The target is IbaG/YrbA, an acid stress-induced BolA-like protein from Pleionea mediterranea. The site in play is a patch of helix, strand and loop that mixes positively charged side chains with hydrophobic ones, and the binder is an antibody Fv.

The target sequence, which may be one domain of the protein: MAPEEIKQILEQAFDGADVAADGDGSHFKVRLVSETFDGLRPVKKQQMVYQVLNDHIKSGAIHALSIETYTPQEWEKASKLQLG

The starting design: VH: QVQLPESGPRLVKPSETLSLTCSVSGESINNVEYVWTWIRQHPGKGLEWIGNIHASGSTNYSPSLKTRLTISIDTSKNQFYLRLNSATAADTAVYYCARALHVRYGKSTSSYIMDVWGQGTTVTVSS VL: DIVMTQSPLSLPVTPGEPASISCRSSQSLLHSDGDNALDWYLQKPGQSPQLLIYLVDDRASGVPDRFSGSGSGTYFTLKISRVEAEDVGVYYCMQSIQLPLTFGQGTKVEIK

Predicted starting complex, target first:
């Protein structure tokens, strides 16, 4: 599975979201910025992403996934600090 | 629903290896949301985290046990395992497996929420 | 290692009355980009532990609203607004801000 496919799936599920995806075909890293995360705790944001990708996780197309989830406000702060 | 029965010998002799299996039912162990966890409870005492394993095979071990500890996973059998070498009487405990939701904060910081627990299995280390 | 200290260790209660358990950590459980990594577990007599409250104040599925959590940094509280007979057991706080994960000593709640 290509990182671009993950990006497209997430862009379709989270309208207006800023999605970045990278990976090597089975191990993927995703950053998702969406207003739908407003007021939610990190665990809830994360569960929303897993729910969208569930079929690909179950099939093994996604073997390992690191996700970062932000509201636009959170991302504005994080991107300026560029914390790791 | 999701169940995590533990199995293995109830009695282990000192210096031998304590080996346990956690069989996951009701969902696939190959799930990136979770890490698979071992916890123990000594007689009359509280809870002690032993370690965890991700479906990718990545592990974290309690520093106090890591020189004797191996946690492994077999996704084809939907099982993960605890191996603790050179057992002593101090290893006598009830052993639990648990599913932990892996919560990520930014790039590198995590927390773990153990939302499903096995029923526990008692292991006694004695001559 | 982060040391988790609970108080009281034994809490006899009368059904219908409130109960409160405190948990202190030797280091802050607050992550700069997230919540406090503090959870509460209940171990009823003869049972395995079960998740009660996660991330300070979110109730796990099926947990009644008489249970509530609060706190930040190094001091946290679990409250039961009206204790029921089925609430007996040992309550543990746990931190997951850093490895190894560590639990409090437990608070035994029992009917007096």

Residues are numbered sequentially along each chain, not by an antibody scheme. Every structure and binding outcome here is a prediction, with no measurement behind it.

At the start, light-chain D35, D57 and D58 form salt bridges with target R41. The heavy-chain CDR-H3 loop lies against target P42, V43 and Q46, while CDR-H1 reaches the surface around target Y50 and I57. Each trial mutates the best design so far, called the parent, and is compared with it.

Trial 1 makes heavy-chain H102N, R104G and S108T, all in CDR-H3. R104 hydrogen-bonds to target Q46 through its own backbone, bonds to the backbone of target L65 and rests on S66. H102 grazes target Q46 and Y50, and S108 has no stable contact. With these mutations, the binder likely ranks far below the parent. No reliable bound structure emerges. Losing the well-connected arginine is the obvious suspect, although it is not tested alone.

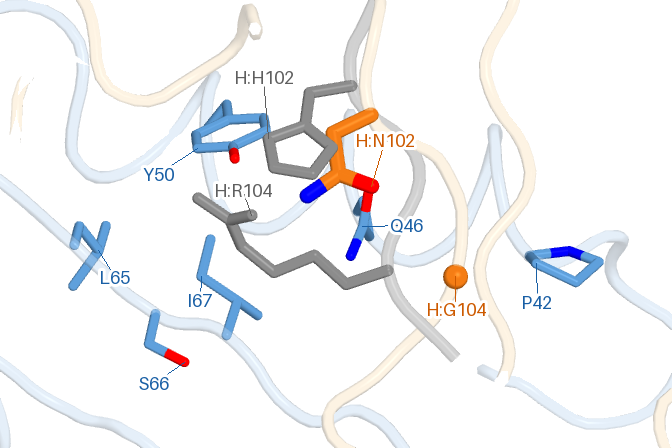
Heavy-chain R104G and H102N near target Q46, Y50, L65 and S66, with old side chains in gray, new ones in orange and target residues in blue. The close-ups each come from a single predicted structure, whose polar contacts are dashed; some don't hold up in repeat predictions, and the text doesn't count them.

Trial 2 makes heavy-chain G106P, at a CDR-H3 glycine that brushes target I67, E68 and Y70. The predicted effect on binding is a probable wash, and the parent stays. Proline makes no lasting contact, which suggests that the loop tolerates a stiffer backbone here but gains nothing from it.

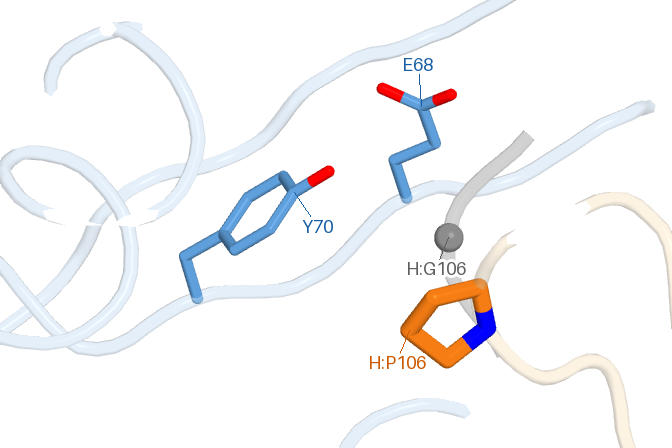
Heavy-chain G106P beside target E68 and Y70.

Trial 3 changes the same glycine with heavy-chain G106L, alongside heavy-chain E33Q and light-chain D33E. Heavy-chain E33, in CDR-H1, leans on target Y50, while light-chain D33, in CDR-L1, has no regular partner on the target. After these mutations, the predicted affinity is higher, and this design becomes the parent.

L106 now lies against target E68 and Y70, heavy-chain Q33 keeps the Y50 contact, and light-chain E33 just reaches target P42. Elsewhere, heavy-chain N31 picks up target I57, and heavy-chain R104 loses its bond to target L65. Leucine plausibly helps by covering surface that neither glycine nor proline covers well, but any of the mutations could contribute.

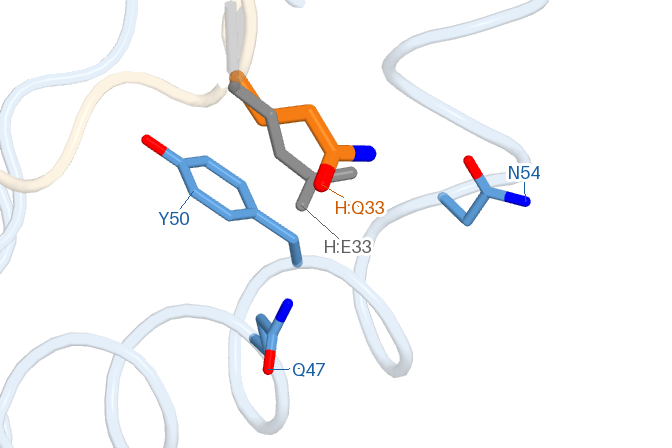
Heavy-chain E33Q with target Q47, Y50 and N54.

Trial 4 pairs heavy-chain Q33V with light-chain L55Y. Q33 sits on target Y50. L55, in CDR-L2, nestles against target R41 and V43 and hydrogen-bonds to R41 through its backbone. With this pair, the design likely ranks far below the parent as a binder. Its placement on the target is uncertain. A tyrosine ring may be too bulky for the leucine's space, though the branched valine could also be at fault.

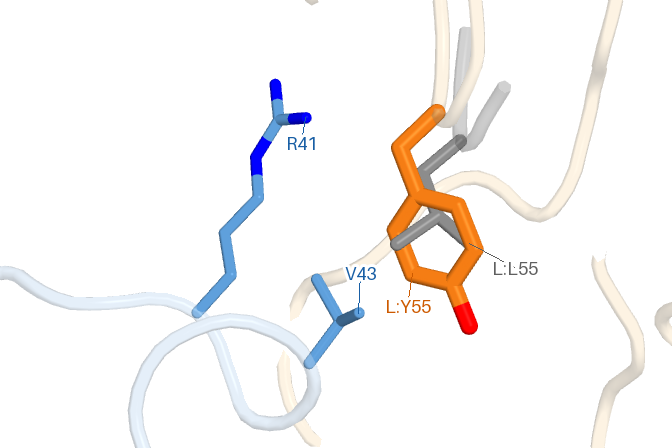
Light-chain L55Y next to target R41 and V43.

Trial 5 combines heavy-chain Y105R with light-chain D35R and D57G. Y105, in CDR-H3, covers target P42, and the aspartates, in CDR-L1 and CDR-L2, form salt bridges with target R41. The modelled result is a probable large impairment, with no dependable pose to inspect. Charge offers a likely reason: the mutations strip acidic partners from R41 and put arginines near an already positive patch.

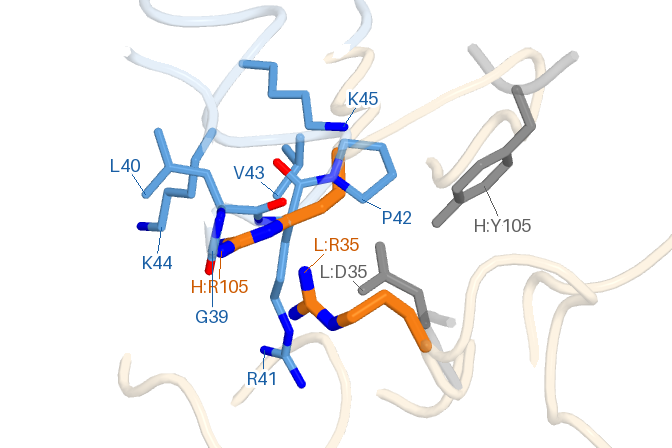
Heavy-chain Y105R and light-chain D35R, laid onto the parent's pose, near target R41, P42, V43 and K44.

Trial 6 makes heavy-chain N30D with light-chain D35G and D58P. N30, in CDR-H1, skims target I57, while D35 and D58 both pair with the charge of target R41. After these mutations, the computed affinity is far lower, and the Fv finds no convincing position. Lost salt bridges may again be responsible, and proline could also distort CDR-L2.

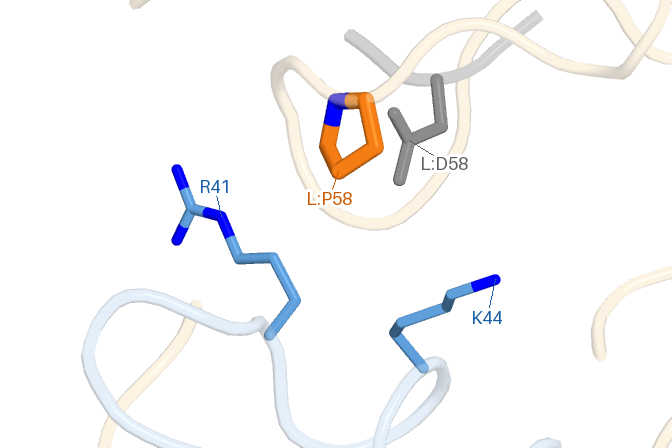
Light-chain D58P with target R41 and K44.

Trial 7 makes heavy-chain V32D and L101I. In the parent, V32 of CDR-H1 contacts target I57 and H63, and L101 of CDR-H3 contacts target V43. With both mutations, the binder likely ranks above the parent, and it takes the parent's place.

D32 sits against target A64 and hydrogen-bonds to the backbone of L65, while I101 only grazes target V43 and Q47. Aspartate can accept a hydrogen bond from an exposed strand backbone, which a valine side chain cannot do. That is a reasonable explanation, though the two mutations are not separated.

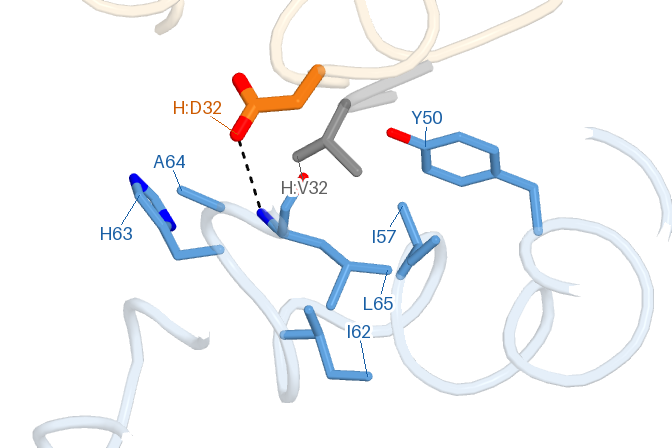
Heavy-chain V32D among target I57, H63, A64 and L65.

Trial 8 makes heavy-chain N30I, N31T and V103L. N30 now touches and hydrogen-bonds to target H63, N31 lightly meets target I57, and V103 in CDR-H3 presses on target V43. The forecast for binding is a probable severe impairment. There is no trustworthy structure to explain it, but losing the polar bond and crowding V43 are both candidates.

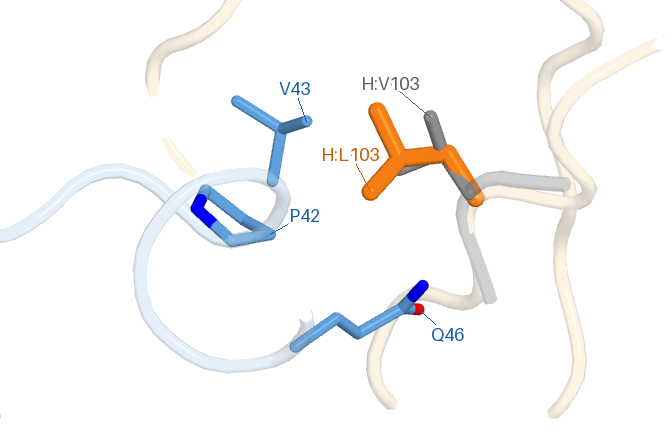
Heavy-chain V103L near target P42, V43 and Q46.

Trial 9 pairs heavy-chain N30L with light-chain Y54D. N30 bonds to target H63, and Y54, a framework residue, hydrogen-bonds to target K44. After these mutations, the expected affinity is lower.

L30 still touches H63 but cannot hydrogen-bond with its side chain, and D54 loses K44 and merely brushes target R41. The salt bridge from light-chain D58 to R41 also goes, although heavy-chain Q33 gains a backbone bond to target Y50. The lost polar contacts probably outweigh that gain. An acid seems a natural partner for lysine, but aspartate may be too short to reach it.

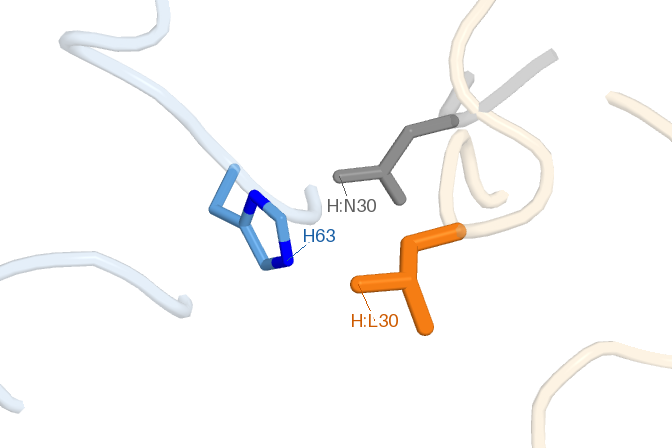
Heavy-chain N30L beside target H63.

Trial 10 makes heavy-chain D32E and V103T with light-chain Y54E. D32 holds target A64 and the L65 backbone, V103 meets target V43, and Y54 bonds to target K44. With these mutations, the binder likely falls far below the parent, and its binding mode is unresolved. Glutamate at 32 may overshoot the strand, threonine brings a hydroxyl to a hydrophobic contact, and the tyrosine is gone, so the blame could be shared.

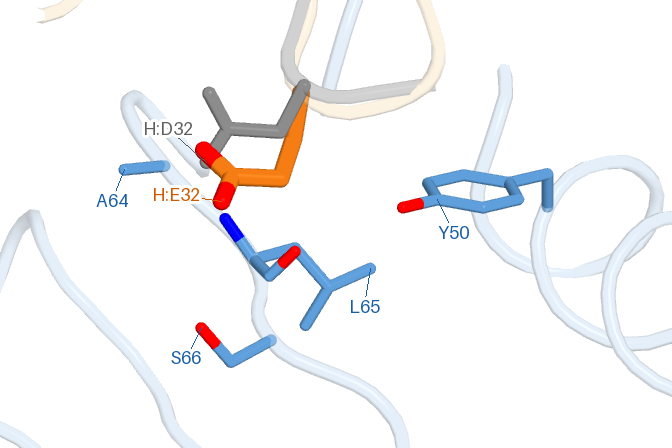
Heavy-chain D32E, laid onto the parent's pose, with target Y50, A64, L65 and S66.

Trial 11 makes only heavy-chain V103I, adding one carbon to the side chain facing target V43. After V103I, the predicted affinity is lower. Isoleucine keeps that contact, and heavy-chain D32 even gains one with target S66, so the contacts do not explain the drop. The space may simply fit valine better.

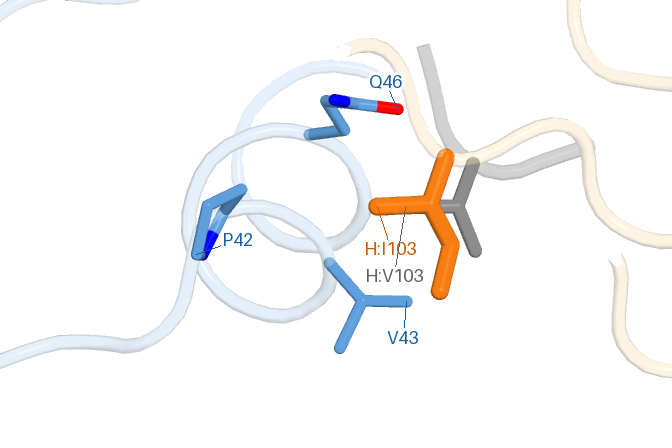
Heavy-chain V103I with target P42, V43 and Q46.

Trial 12 makes heavy-chain Q33W, R104H and Y105F. Q33 rests on target Y50, R104 now hydrogen-bonds to Y50 as well as target Q46, and Y105 covers target P42. The prediction is a probable major impairment, without a credible complex. Tryptophan may crowd Y50 and histidine lacks arginine's reach, while the cost of removing the Y105 hydroxyl cannot be told apart from either.

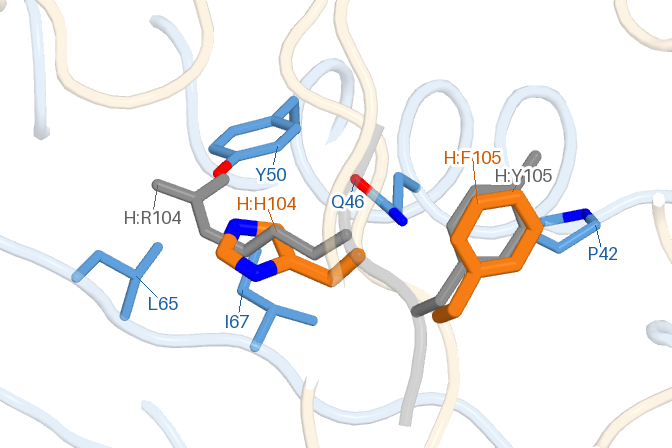
Heavy-chain R104H and Y105F near target P42, Q46 and Y50.

Trial 13 makes light-chain D35I, L55Y and D57E. All the original residues engage target R41, the aspartates by salt bridges and L55 by close contact and a backbone bond. L55 also touches target V43. With these mutations, the binder likely ranks far below the parent. No clear pose results, but the arrangement around R41 plausibly depends on both charge and side-chain size.

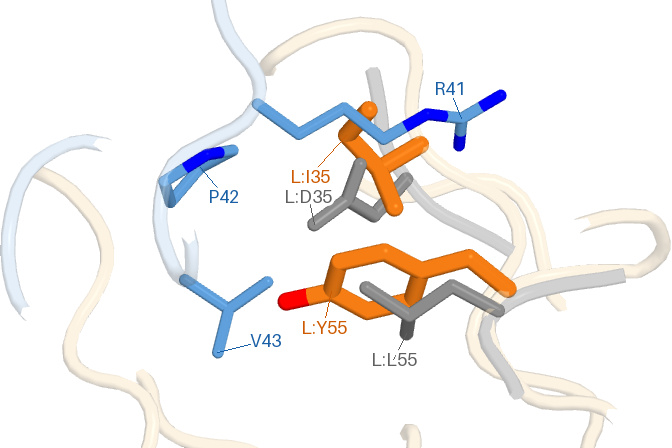
Light-chain L55Y and D35I around target R41, P42 and V43.

Trial 14 combines heavy-chain D32G and R104K with light-chain D58H. D32 bonds to the target L65 backbone, R104 to target Q46 and Y50, and D58 forms a salt bridge with target R41. The computed verdict is a probable large impairment.

G32 gives up the strand for a backbone bond to Y50. K104 keeps Q46 but trades Y50 for target S66, and H58 touches and hydrogen-bonds to R41 without a salt bridge. Light-chain D35 also stops packing against R41, and light-chain Y54 loses target K44. The new hydrogen bonds appear to be poor substitutes for the interactions they replace.

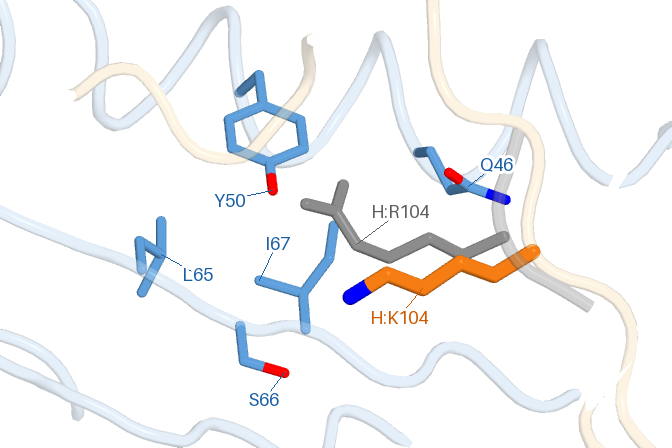
Heavy-chain R104K among target Q46, Y50, L65 and S66.

Trial 15 makes heavy-chain S28V, at a CDR-H1 serine with no consistent target contact. After S28V, the modelled affinity is higher, and the mutation joins the parent. V28 settles against target K58. Lysine has a long hydrocarbon stem beneath its charge, so a small hydrophobic neighbor likely extends the interface at this edge.

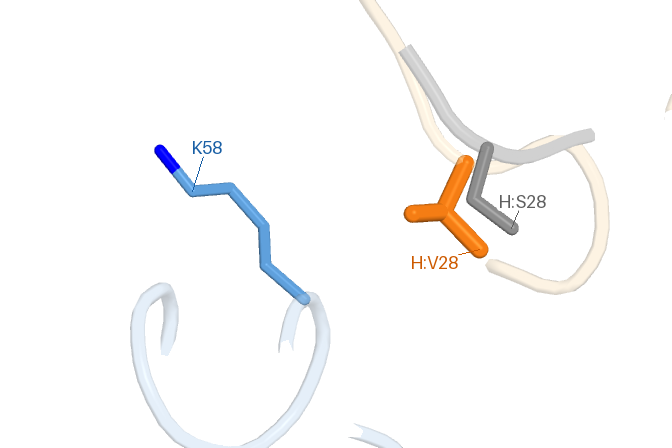
Heavy-chain S28V beside target K58.

Trial 16 makes heavy-chain Q33M with light-chain D35N and L55Y. Q33 contacts target Y50, D35 pairs with target R41, and L55 fits against R41 and V43. With these mutations, the binder likely ranks far below the parent and cannot be placed with confidence. Asparagine keeps the shape of aspartate but removes its charge, which may matter. L55Y also keeps appearing in poorly ranked designs, though never alone.

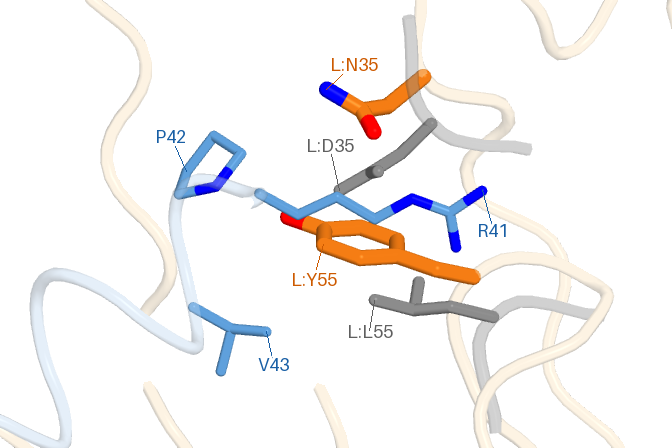
Light-chain L55Y and D35N with target R41, P42 and V43.

Trial 17 makes only heavy-chain Y105D, replacing the ring that lies on target P42. The predicted effect is a probable steep loss of binding. D105 has no persistent target contact. Heavy-chain V103 moves into contact with P42 and heavy-chain H102 gains a backbone bond to target Q46, but these apparently do not compensate. Aromatic rings stack well on proline, and a short, charged side chain is unlikely to do the same job.

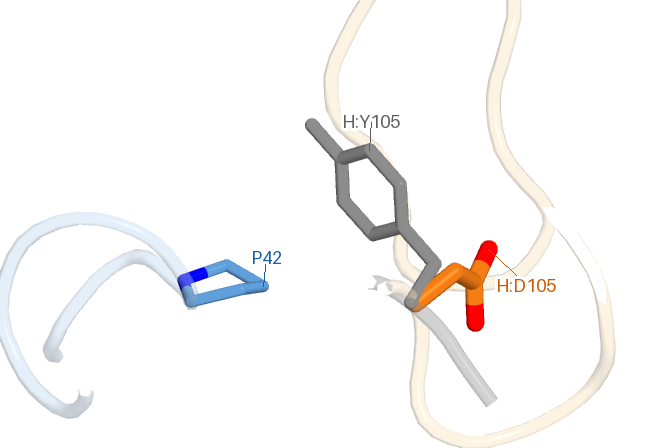
Heavy-chain Y105D next to target P42.

Trial 18 makes heavy-chain S108G, T109G and M114I, at CDR-H3 positions with no sustained hold on the target. After these mutations, the predicted affinity is higher, and all three are kept. The new residues make no steady contact either. Elsewhere, heavy-chain H102 gains a backbone bond to target Q46 and heavy-chain L106 regains target E68, while light-chain D35 loses its packing against R41 but keeps the salt bridge. The effect seems indirect, perhaps because the loop can settle differently, and no single mutation can be credited.

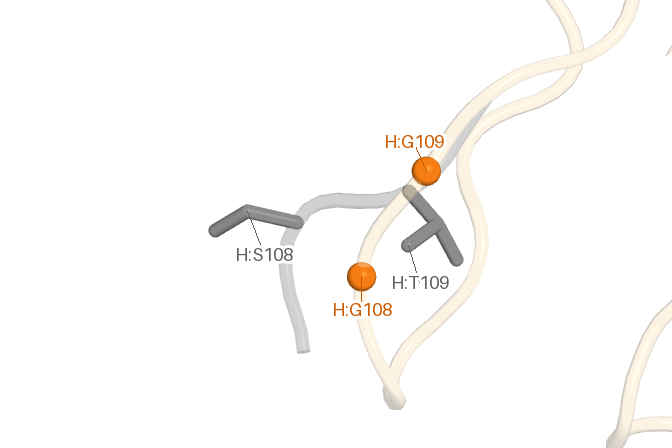
Heavy-chain S108G and T109G, with no target residue close enough to be drawn.

That design is the best overall, and it is predicted to bind far better than the start, with a confidently modelled interface. It carries heavy-chain S28V, V32D, E33Q, L101I, G106L, S108G, T109G and M114I, plus light-chain D33E.

The final design: VH: QVQLPESGPRLVKPSETLSLTCSVSGEVINNDQYVWTWIRQHPGKGLEWIGNIHASGSTNYSPSLKTRLTISIDTSKNQFYLRLNSATAADTAVYYCARAIHVRYLKGGSSYIIDVWGQGTTVTVSS VL: DIVMTQSPLSLPVTPGEPASISCRSSQSLLHSEGDNALDWYLQKPGQSPQLLIYLVDDRASGVPDRFSGSGSGTYFTLKISRVEAEDVGVYYCMQSIQLPLTFGQGTKVEIK

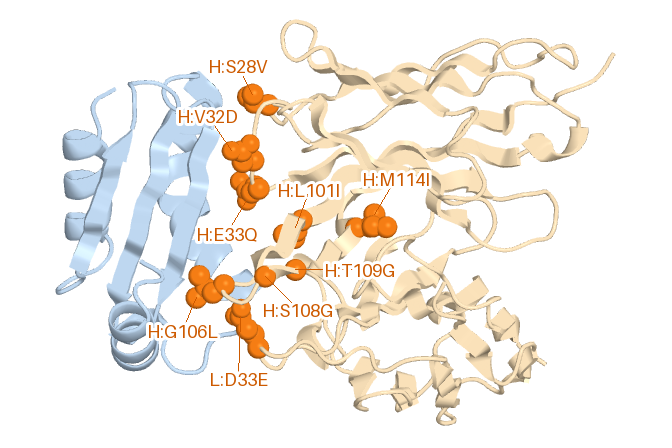
The whole final complex, with the target in pale blue, the binder in pale orange and side chains that differ from the start as orange spheres.

Against this target, the predictions favor an acidic cradle for R41, built from light-chain D35, D57 and D58. They also favor leucine at light-chain 55 against target R41 and V43, and a tyrosine at light-chain 54 that reaches target K44. In the heavy-chain CDR-H3, the clearest preferences are a compact valine at 103 for target V43 and the tyrosine ring at 105 for target P42. The backbones of heavy-chain H102 and R104 hold target Q46.

Around that core, the predictions favor a small hydrophobic side chain at heavy-chain 28 for target K58. With less certainty, because these arrive in groups, they favor heavy-chain D32 for the target L65 backbone, Q33 for target Y50, L106 for target E68 and Y70, and glycines at 108 and 109. They argue against isoleucine at heavy-chain 103 and a charged residue at 105. Designs that remove an acid facing R41, replace heavy-chain R104 or light-chain Y54, or put tyrosine at light-chain 55 are also all predicted to bind worse, so those mutations are best avoided, even though each is seen only in combination.